# Substitutions in a minibinder against a DUF2846 domain-containing protein

The binder covers a surface of the DUF2846 domain-containing protein made largely of loops. Alanine and glycine leave much of their backbone accessible, and beside them lie a short helix with aromatic side chains and strands bearing basic residues.

Target sequence: MKSWFKLVAGAAVAVLLAGCAGPKFDALHGKMPPIAQGNGRIYFYQPQPTNLAAAQQKLRVNNEVVGRNKPGSFFFVDRPAGSYVVTNLYWTGDGVSFMLDPGQTRYVRVMAEVYGATGAVGKLSMQLVDPAEVAENEMRGLRYWGAATPERMPGY

Starting binder, 67 residues: GPPLTDLQRADLFDEFVSLMDSFAEKGLPLDEKVFVDIHAFTTDGRVDKEQLAEVYRAALAYWEAQQ

Computed backbone of the complex, before any changes:
């Protein structure tokens, strides 16, 4: 009878921790999980902190939802080497296409086009950023947040 | 314009609910015209405003039931 109490308590703790913004990119420098053989990594980041209302729109890789845009955030996914298209709505068609090589890291900057005086987020514009140093500089103060399947970060 | 597919409707519904959470958090009113106009802009007018208003009303009813 005592084992189900431990399972219930564990589940409750996990639920309470959901949804919090994670550590800053700078705090994770050199501590990122390794990229598995045959995979590349795709970062998504929004360096644009907004003090106004914002829709947290879905981000898709080859039409698969991988997360949502969050103000001042970054996250990543690992995928097999290949061809990818990143989009924010199923049928907008406004995305970025690129090749991902084994061991390669690619960086997608997500910027919000603000609608009207409310400052509400409307369209997302996305850009592939090169070289990596430019993207990593922009991510320094951004927090790990927005992934559909969050990674357990080392030491956090 | 042509009727929304189930997937298009679900995506719009989710975007409306997400924006309602953000507006409410900031103390902004959940004005139908404002929400419809934002999403007309977001979709480049691909979805007419009457269909957007229908999705907004479904999203608002859901959002209010969750409060």
């Amino acid at each position: 009878m005592k084992s189900w109490f431990k399972l219930v308590a564990g589940a409750a703790v996990a639920v309470l921790l959901a949804g919090c913004a994670g550590p800053k990119f700078d705090a994770l420098h050199g501590k990122m999980p390794p990229i598995a053989q045959g995979n590349g990594r795709i970062y998504f980041y929004q360096p644009q902190p907004t003090n106004l209302a914002a829709a947290q729109q879905k981000l898709r890789v080859n039409n698969e939802v991988v997360g949502r845009n969050k103000p001042g955030s970054f996250f990543f996914v690992d995928r097999p080497a290949g061809s990818y298209v990143v989009t924010n709505l199923y049928w907008t068609g406004d995305g970025v296409s690129f090749m991902l090589d084994p061991g390669q890291t690619r960086y997608v900057r997500v910027m919000a086009e603000v609608y009207g005086a409310t400052g509400a987020v409307g369209k997302l514009s996305m850009q592939l950023v090169d070289p990596a140093e430019v993207a990593e500089n922009e991510m320094r103060g951004l927090r790990y947040w927005g992934a559909a399947t969050p990674e357990r970060m080392p030491g956090y | 314009g042509p009727p929304l597919t189930d997937l298009q409707r679900a995506d719009l519904f989710d975007e409306f609910v997400s924006l309602m959470d953000s507006f409410a958090e900031k103390g902004l009113p959940l004005d139908e015209k404002v929400f419809v106009d934002i999403h007309a802009f977001t979709t480049d007018g691909r979805v007419d405003k009457e269909q957007l208003a229908e999705v907004y009303r479904a999203a608002l009813a859901y959002w209010e039931a969750q409060q």

In the starting design, binder helix 1 runs from target Y90 and W91, past R60 and K58, to the alanines A53 to A55. Helix 2 meets the target loop spanning E113 to K123, and the binder loop after it returns to W91. All structures and outcomes here are computed rather than measured, and reflect a model's prediction of binding. Each candidate is made from the current lead, initially the starting design, and compared with it; all substitutions are in the binder.

(1) F41A is strongly disfavored by the calculation. In helix 2, F41 rests against target E113, Y115, G122 and K123. Alanine removes the ring and the binder is no longer reliably placed, suggesting that this broad contact helps anchor the helix.

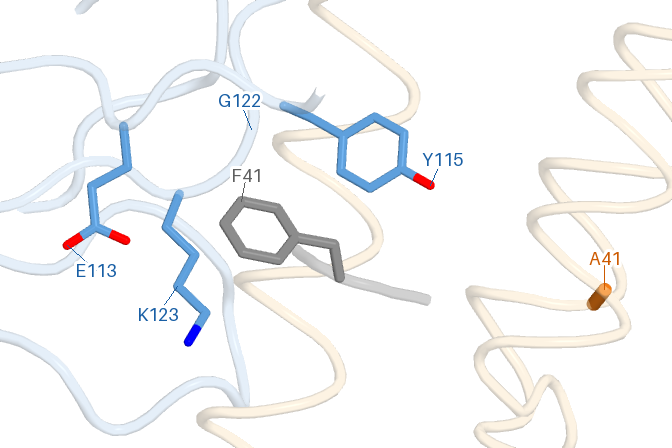
F41A overlaid on the earlier pose, with the old side chain gray, the new one orange and target E113, Y115, G122 and K123 blue. Only one of the repeated predictions is pictured each time, with dashes for its possible hydrogen bonds; the discussion ignores those that don't recur across predictions.

(2) Together, L7I, Q8M and F41V are strongly disfavored. L7 and Q8 in helix 1 originally meet target Y90 and W91, respectively. No dependable pose emerges; valine probably cannot span the surface F41 covers, although the other substitutions may contribute.

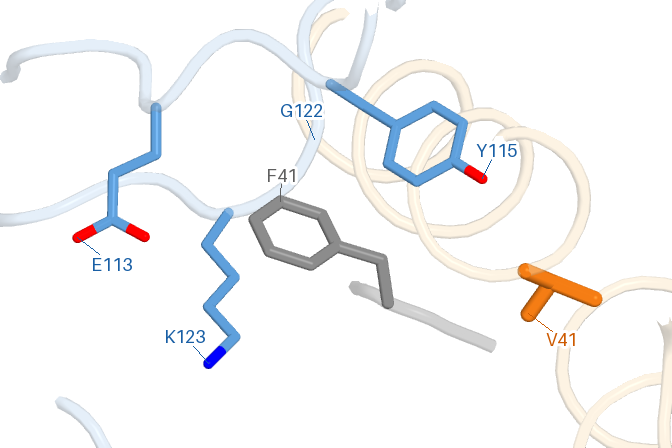
F41V superimposed on the earlier pose beside target E113, Y115, G122 and K123.

(3) The calculation disfavors L19F, S22K and D37N in combination. L19 lies against target A54 and A55, S22 hydrogen-bonds to the A54 backbone, and D37 contacts Y115. Larger side chains may crowd the alanine loop, but the candidate's placement is too uncertain to tell.

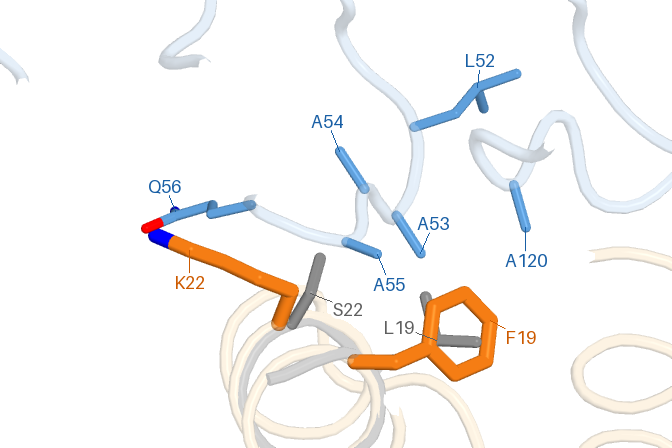
L19F and S22K overlaid on the earlier pose near target L52 to Q56 and A120.

(4) The candidate carrying D11T, E15R and I38V is disfavored. It removes the charge that pairs D11 with target R60, puts arginine near target K58, and shortens a side chain touching Y115 and A120. A poorer charge match is plausible, though no reliable pose confirms it.

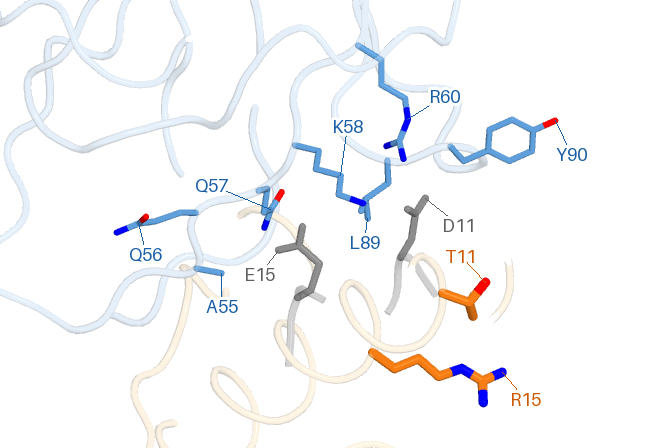
E15R and D11T on the earlier pose, with target Q57, K58, R60, L89 and Y90.

(5) D11P alone is heavily disfavored, and its position on the target is unresolved. Proline cannot reproduce the aspartate's salt bridge with target R60 and tends to disrupt helices, so either the lost charge or a distorted helix 1 could be responsible.

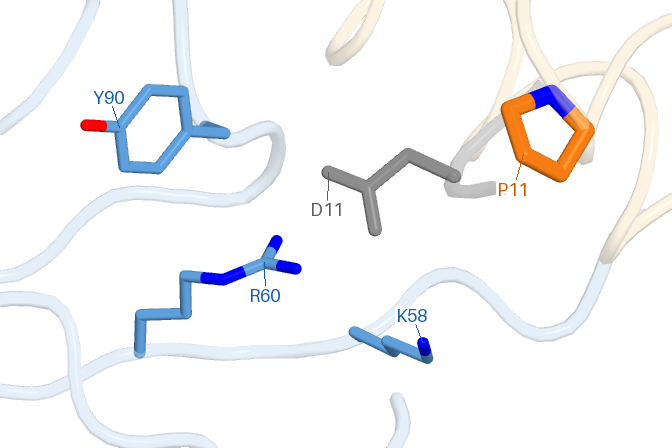
D11P placed on the earlier pose near target K58, R60 and Y90.

(6) Pairing I38V with T42L is disfavored by the calculation. In helix 2, I38 contacts target Y115 and A120, while T42 sits against G122. Shrinking one and enlarging the other may spoil the fit, but the new contacts are uncertain.

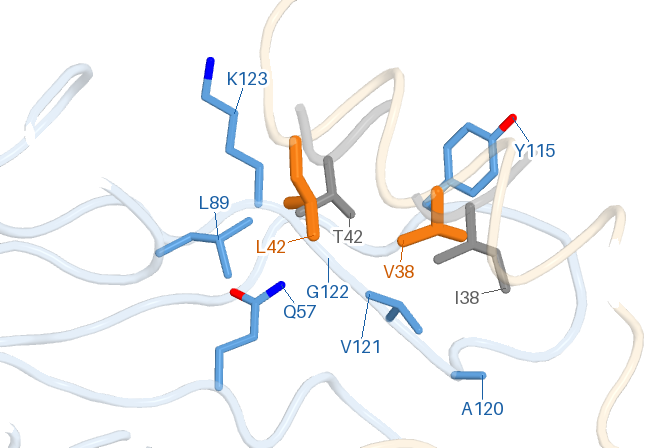
T42L and I38V with target Q57, L89, Y115 and A120 to K123.

(7) S22T, F41N and R46A are disfavored as a set. They alter the serine bonded to target A54, remove the ring beside Y115, and truncate the loop arginine that bonds to the backbone of W91 and T92. The pose is unreliable, and the three effects cannot be separated.

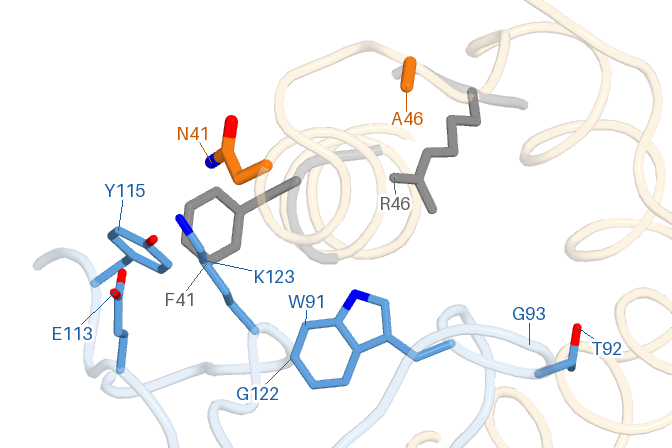
F41N and R46A with target W91, T92, E113, Y115 and K123.

(8) The calculation disfavors D37W. The original aspartate in helix 2 leans on target Y115. Tryptophan could in principle stack with tyrosine, but no convincing complex is predicted, and the contacts leave the result unexplained.

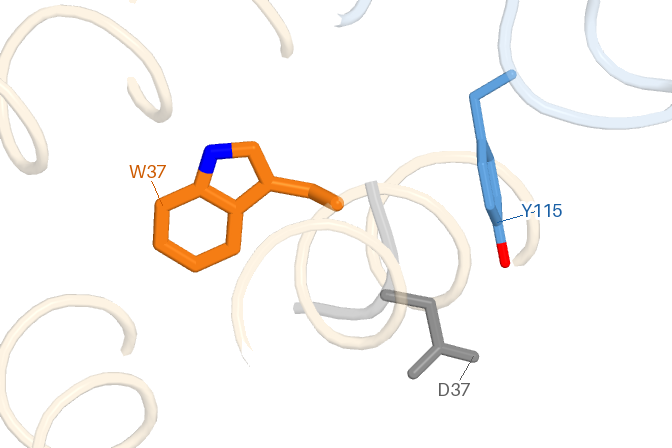
D37W overlaid on the earlier pose beside target Y115.

(9) With L19V, I38N and T43E, the candidate is strongly disfavored. The original residues meet target A54 and A55, Y115 and A120, and W91, respectively. Shorter or more polar side chains probably suit these largely nonpolar partners less well, although the new arrangement is uncertain.

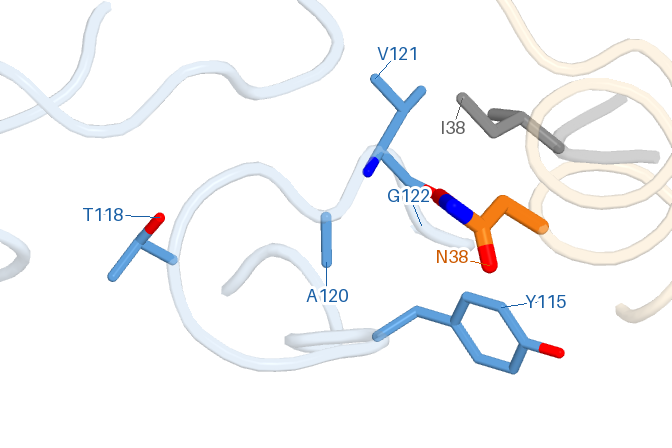
I38N with target Y115, T118 and A120 to G122.

(10) Q8Y is disfavored by a wide margin. Glutamine lies against target W91, whereas the tyrosine candidate has no well-defined placement. A rigid ring may be harder to accommodate here than a flexible amide. The starting design remains the current lead.

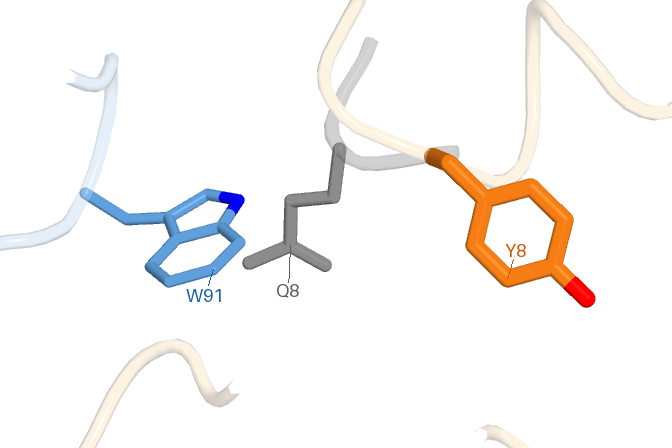
Q8Y superimposed on the earlier pose beside target W91.

(11) E15I is favored by the calculation and becomes the current lead. Glutamate contacts target Q57 and L89 and hydrogen-bonds to the K58 backbone; isoleucine keeps only Q57. Binder D14, S22 and D37 also lose packing, so added contacts do not explain the gain. One possibility is that this partly nonpolar site is less costly to fill with an uncharged side chain.

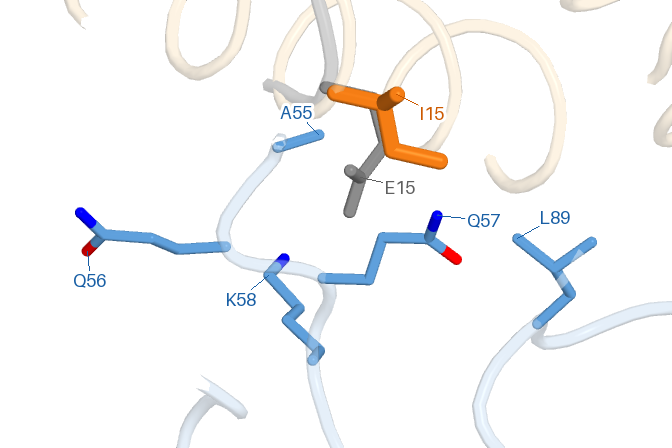
E15I with target A55 to K58 and L89.

(12) The calculation favors L7A with F41Y, and both are carried forward. A7 gives up the contact with target Y90. In place of F41's packing against target E113, Y41 forms a hydrogen bond to it. Adding a hydroxyl while keeping the ring plausibly helps, but neither substitution is tested alone.

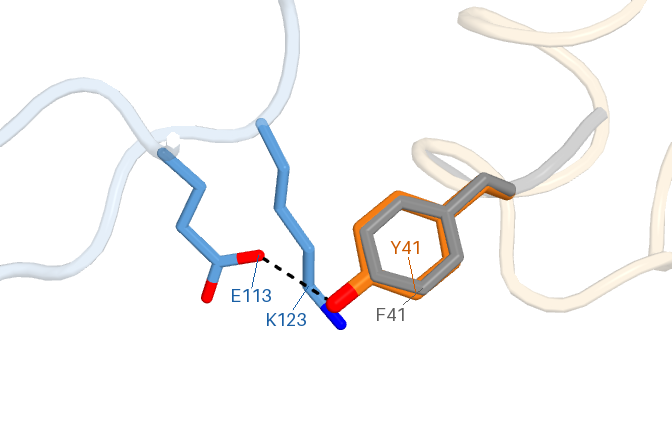
F41Y with target E113 and K123.

(13) L28I is strongly disfavored. This binder loop residue only grazes target A53 and T118, and isoleucine still brushes T118. So small a contact change does not explain the result; branching near the backbone may disturb the turn between the helices.

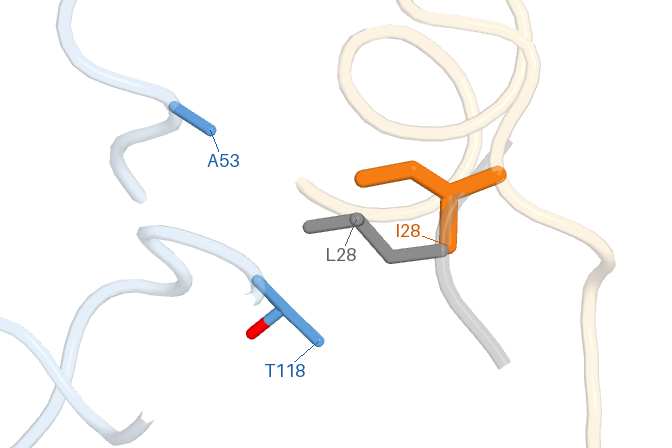
L28I with target A53 and T118.

(14) Q8E is disfavored by the calculation. In the current lead, Q8 makes only glancing contact with target Y90, and glutamate has no persistent partner. The contacts reveal little, though added negative charge near binder D11 could be a cost.

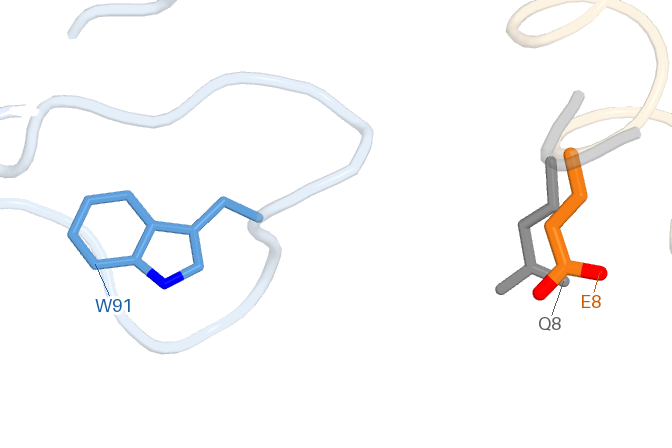
Q8E with target W91.

(15) V34E, H39L and T43V, all in helix 2, are strongly favored and enter the current lead. None of the original residues holds a steady target contact. E34 now hydrogen-bonds to target T118 and V43 sets its nonpolar side chain against W91, while L39 remains without a partner. Elsewhere, binder I15 gains contact with L89, and R46 bonds to the T92 backbone. The helix may be better secured at both ends, but no single substitution can be credited.

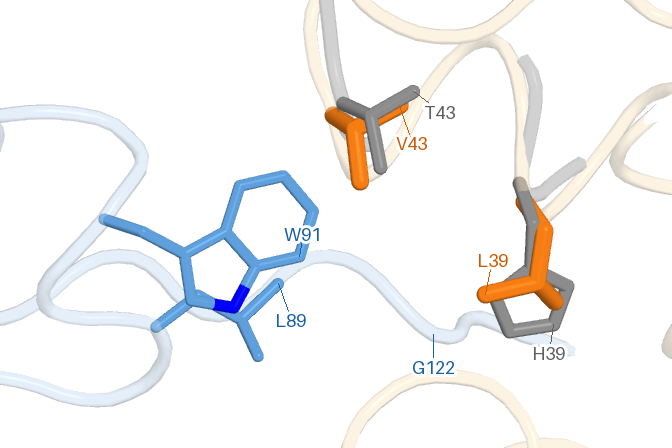
T43V and H39L with target L89, W91 and G122.

(16) The combination of Q8F, T42Y and R46H is strongly disfavored. F8 still meets target W91. Y42 reaches L89 and hydrogen-bonds to Q57 and N88, but gives up threonine's bond to the K123 backbone, and H46 loses T92. Binder D11 also loses its bond to W91, D37 its contact with Y115, and Y41 its contact with K123. The added bulk may win local contacts by displacing neighbors.

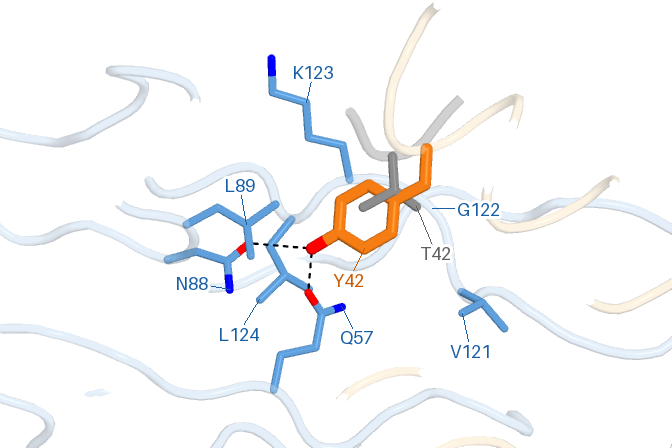
T42Y with target Q57, N88, L89, G122 and K123.

(17) S22Q, D44G and R46H leave the calculation essentially unchanged and are not retained. Q22 trades a backbone hydrogen bond at target A54 for contact with A53, G44 drops the salt bridge to K123, and H46 preserves arginine's interactions with T92. The lost polar contacts appear dispensable here, unless the substitutions offset one another.

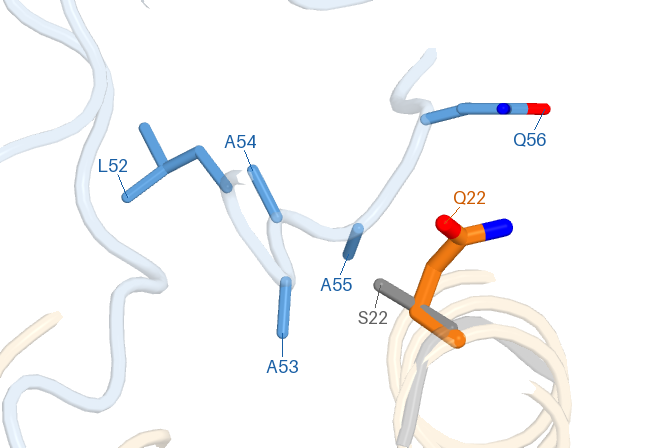
S22Q with target L52 to Q56.

(18) G1M with I15E is heavily disfavored. Neither residue at position 1 steadily engages the target. E15 keeps contact with target Q57 and L89 and adds hydrogen bonds to Q57 and N88. Read alongside candidate 11, this suggests that such bonds do not repay the cost of removing a carboxylate from water.

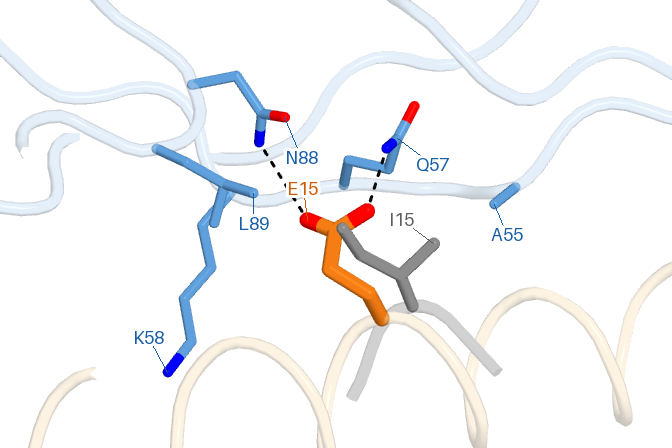
I15E with target A55, Q57, K58, N88 and L89.

(19) The calculation strongly disfavors I15F with L19F. F15 keeps target Q57 and reaches A55 and G122 but loses L89. F19 extends beyond A55 to A54, A120 and V121. Although the rings touch more of the target, together they may be too bulky for helix 1 to seat well.

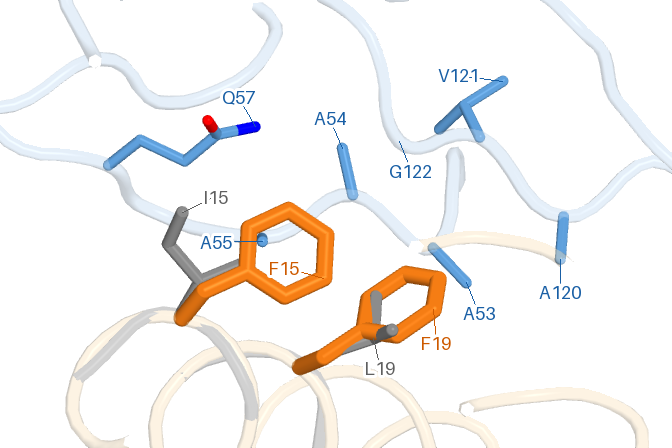
L19F and I15F, with the old binder overlaid on the new pose, near target A53 to A55, Q57 and A120 to G122.

Candidate 15 is the best design overall. It carries L7A, E15I, V34E, H39L, F41Y and T43V, is strongly favored over the start, and has a confidently predicted interface.

Final binder: GPPLTDAQRADLFDIFVSLMDSFAEKGLPLDEKEFVDILAYTVDGRVDKEQLAEVYRAALAYWEAQQ

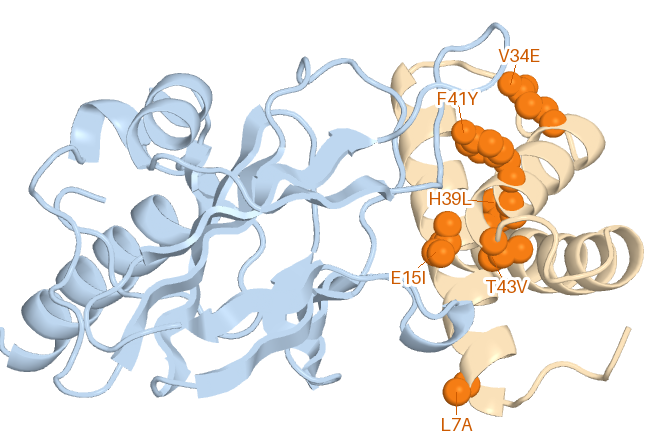
The final complex, with the target pale blue, the binder pale orange and side chains that differ from the start as orange spheres.

Along helix 1, the predictions favor medium-sized aliphatic side chains: isoleucine at binder position 15 against target Q57 and L89, the only gain isolated by a single substitution, and, less certainly, leucine at 19 against A55. Acidic D11 and D14 complement target R60 and R68. Target W91 is surrounded by binder Q8, L12, V43 and V47, with glutamine preferred at 8 over tyrosine or glutamate.

Along helix 2, the favored design has an aromatic residue at 41, with tyrosine able to bond to target E113, and isoleucine at 38 against Y115 and A120. A compact threonine at 42 meets the backbone around G122 and K123, and glutamate at 34 reaches T118. Apart from the cost of truncating 41, these preferences rest on combined substitutions.

The predictions argue against charge at 15, proline at 11, isoleucine at loop position 28, and large rings at 8 or 37; rings at 15, 19 and 42 appear only in disfavored combinations. Overall, they favor a close fit of moderately sized side chains around the aromatic residue at 41, with polar groups placed where a partner is within easy reach.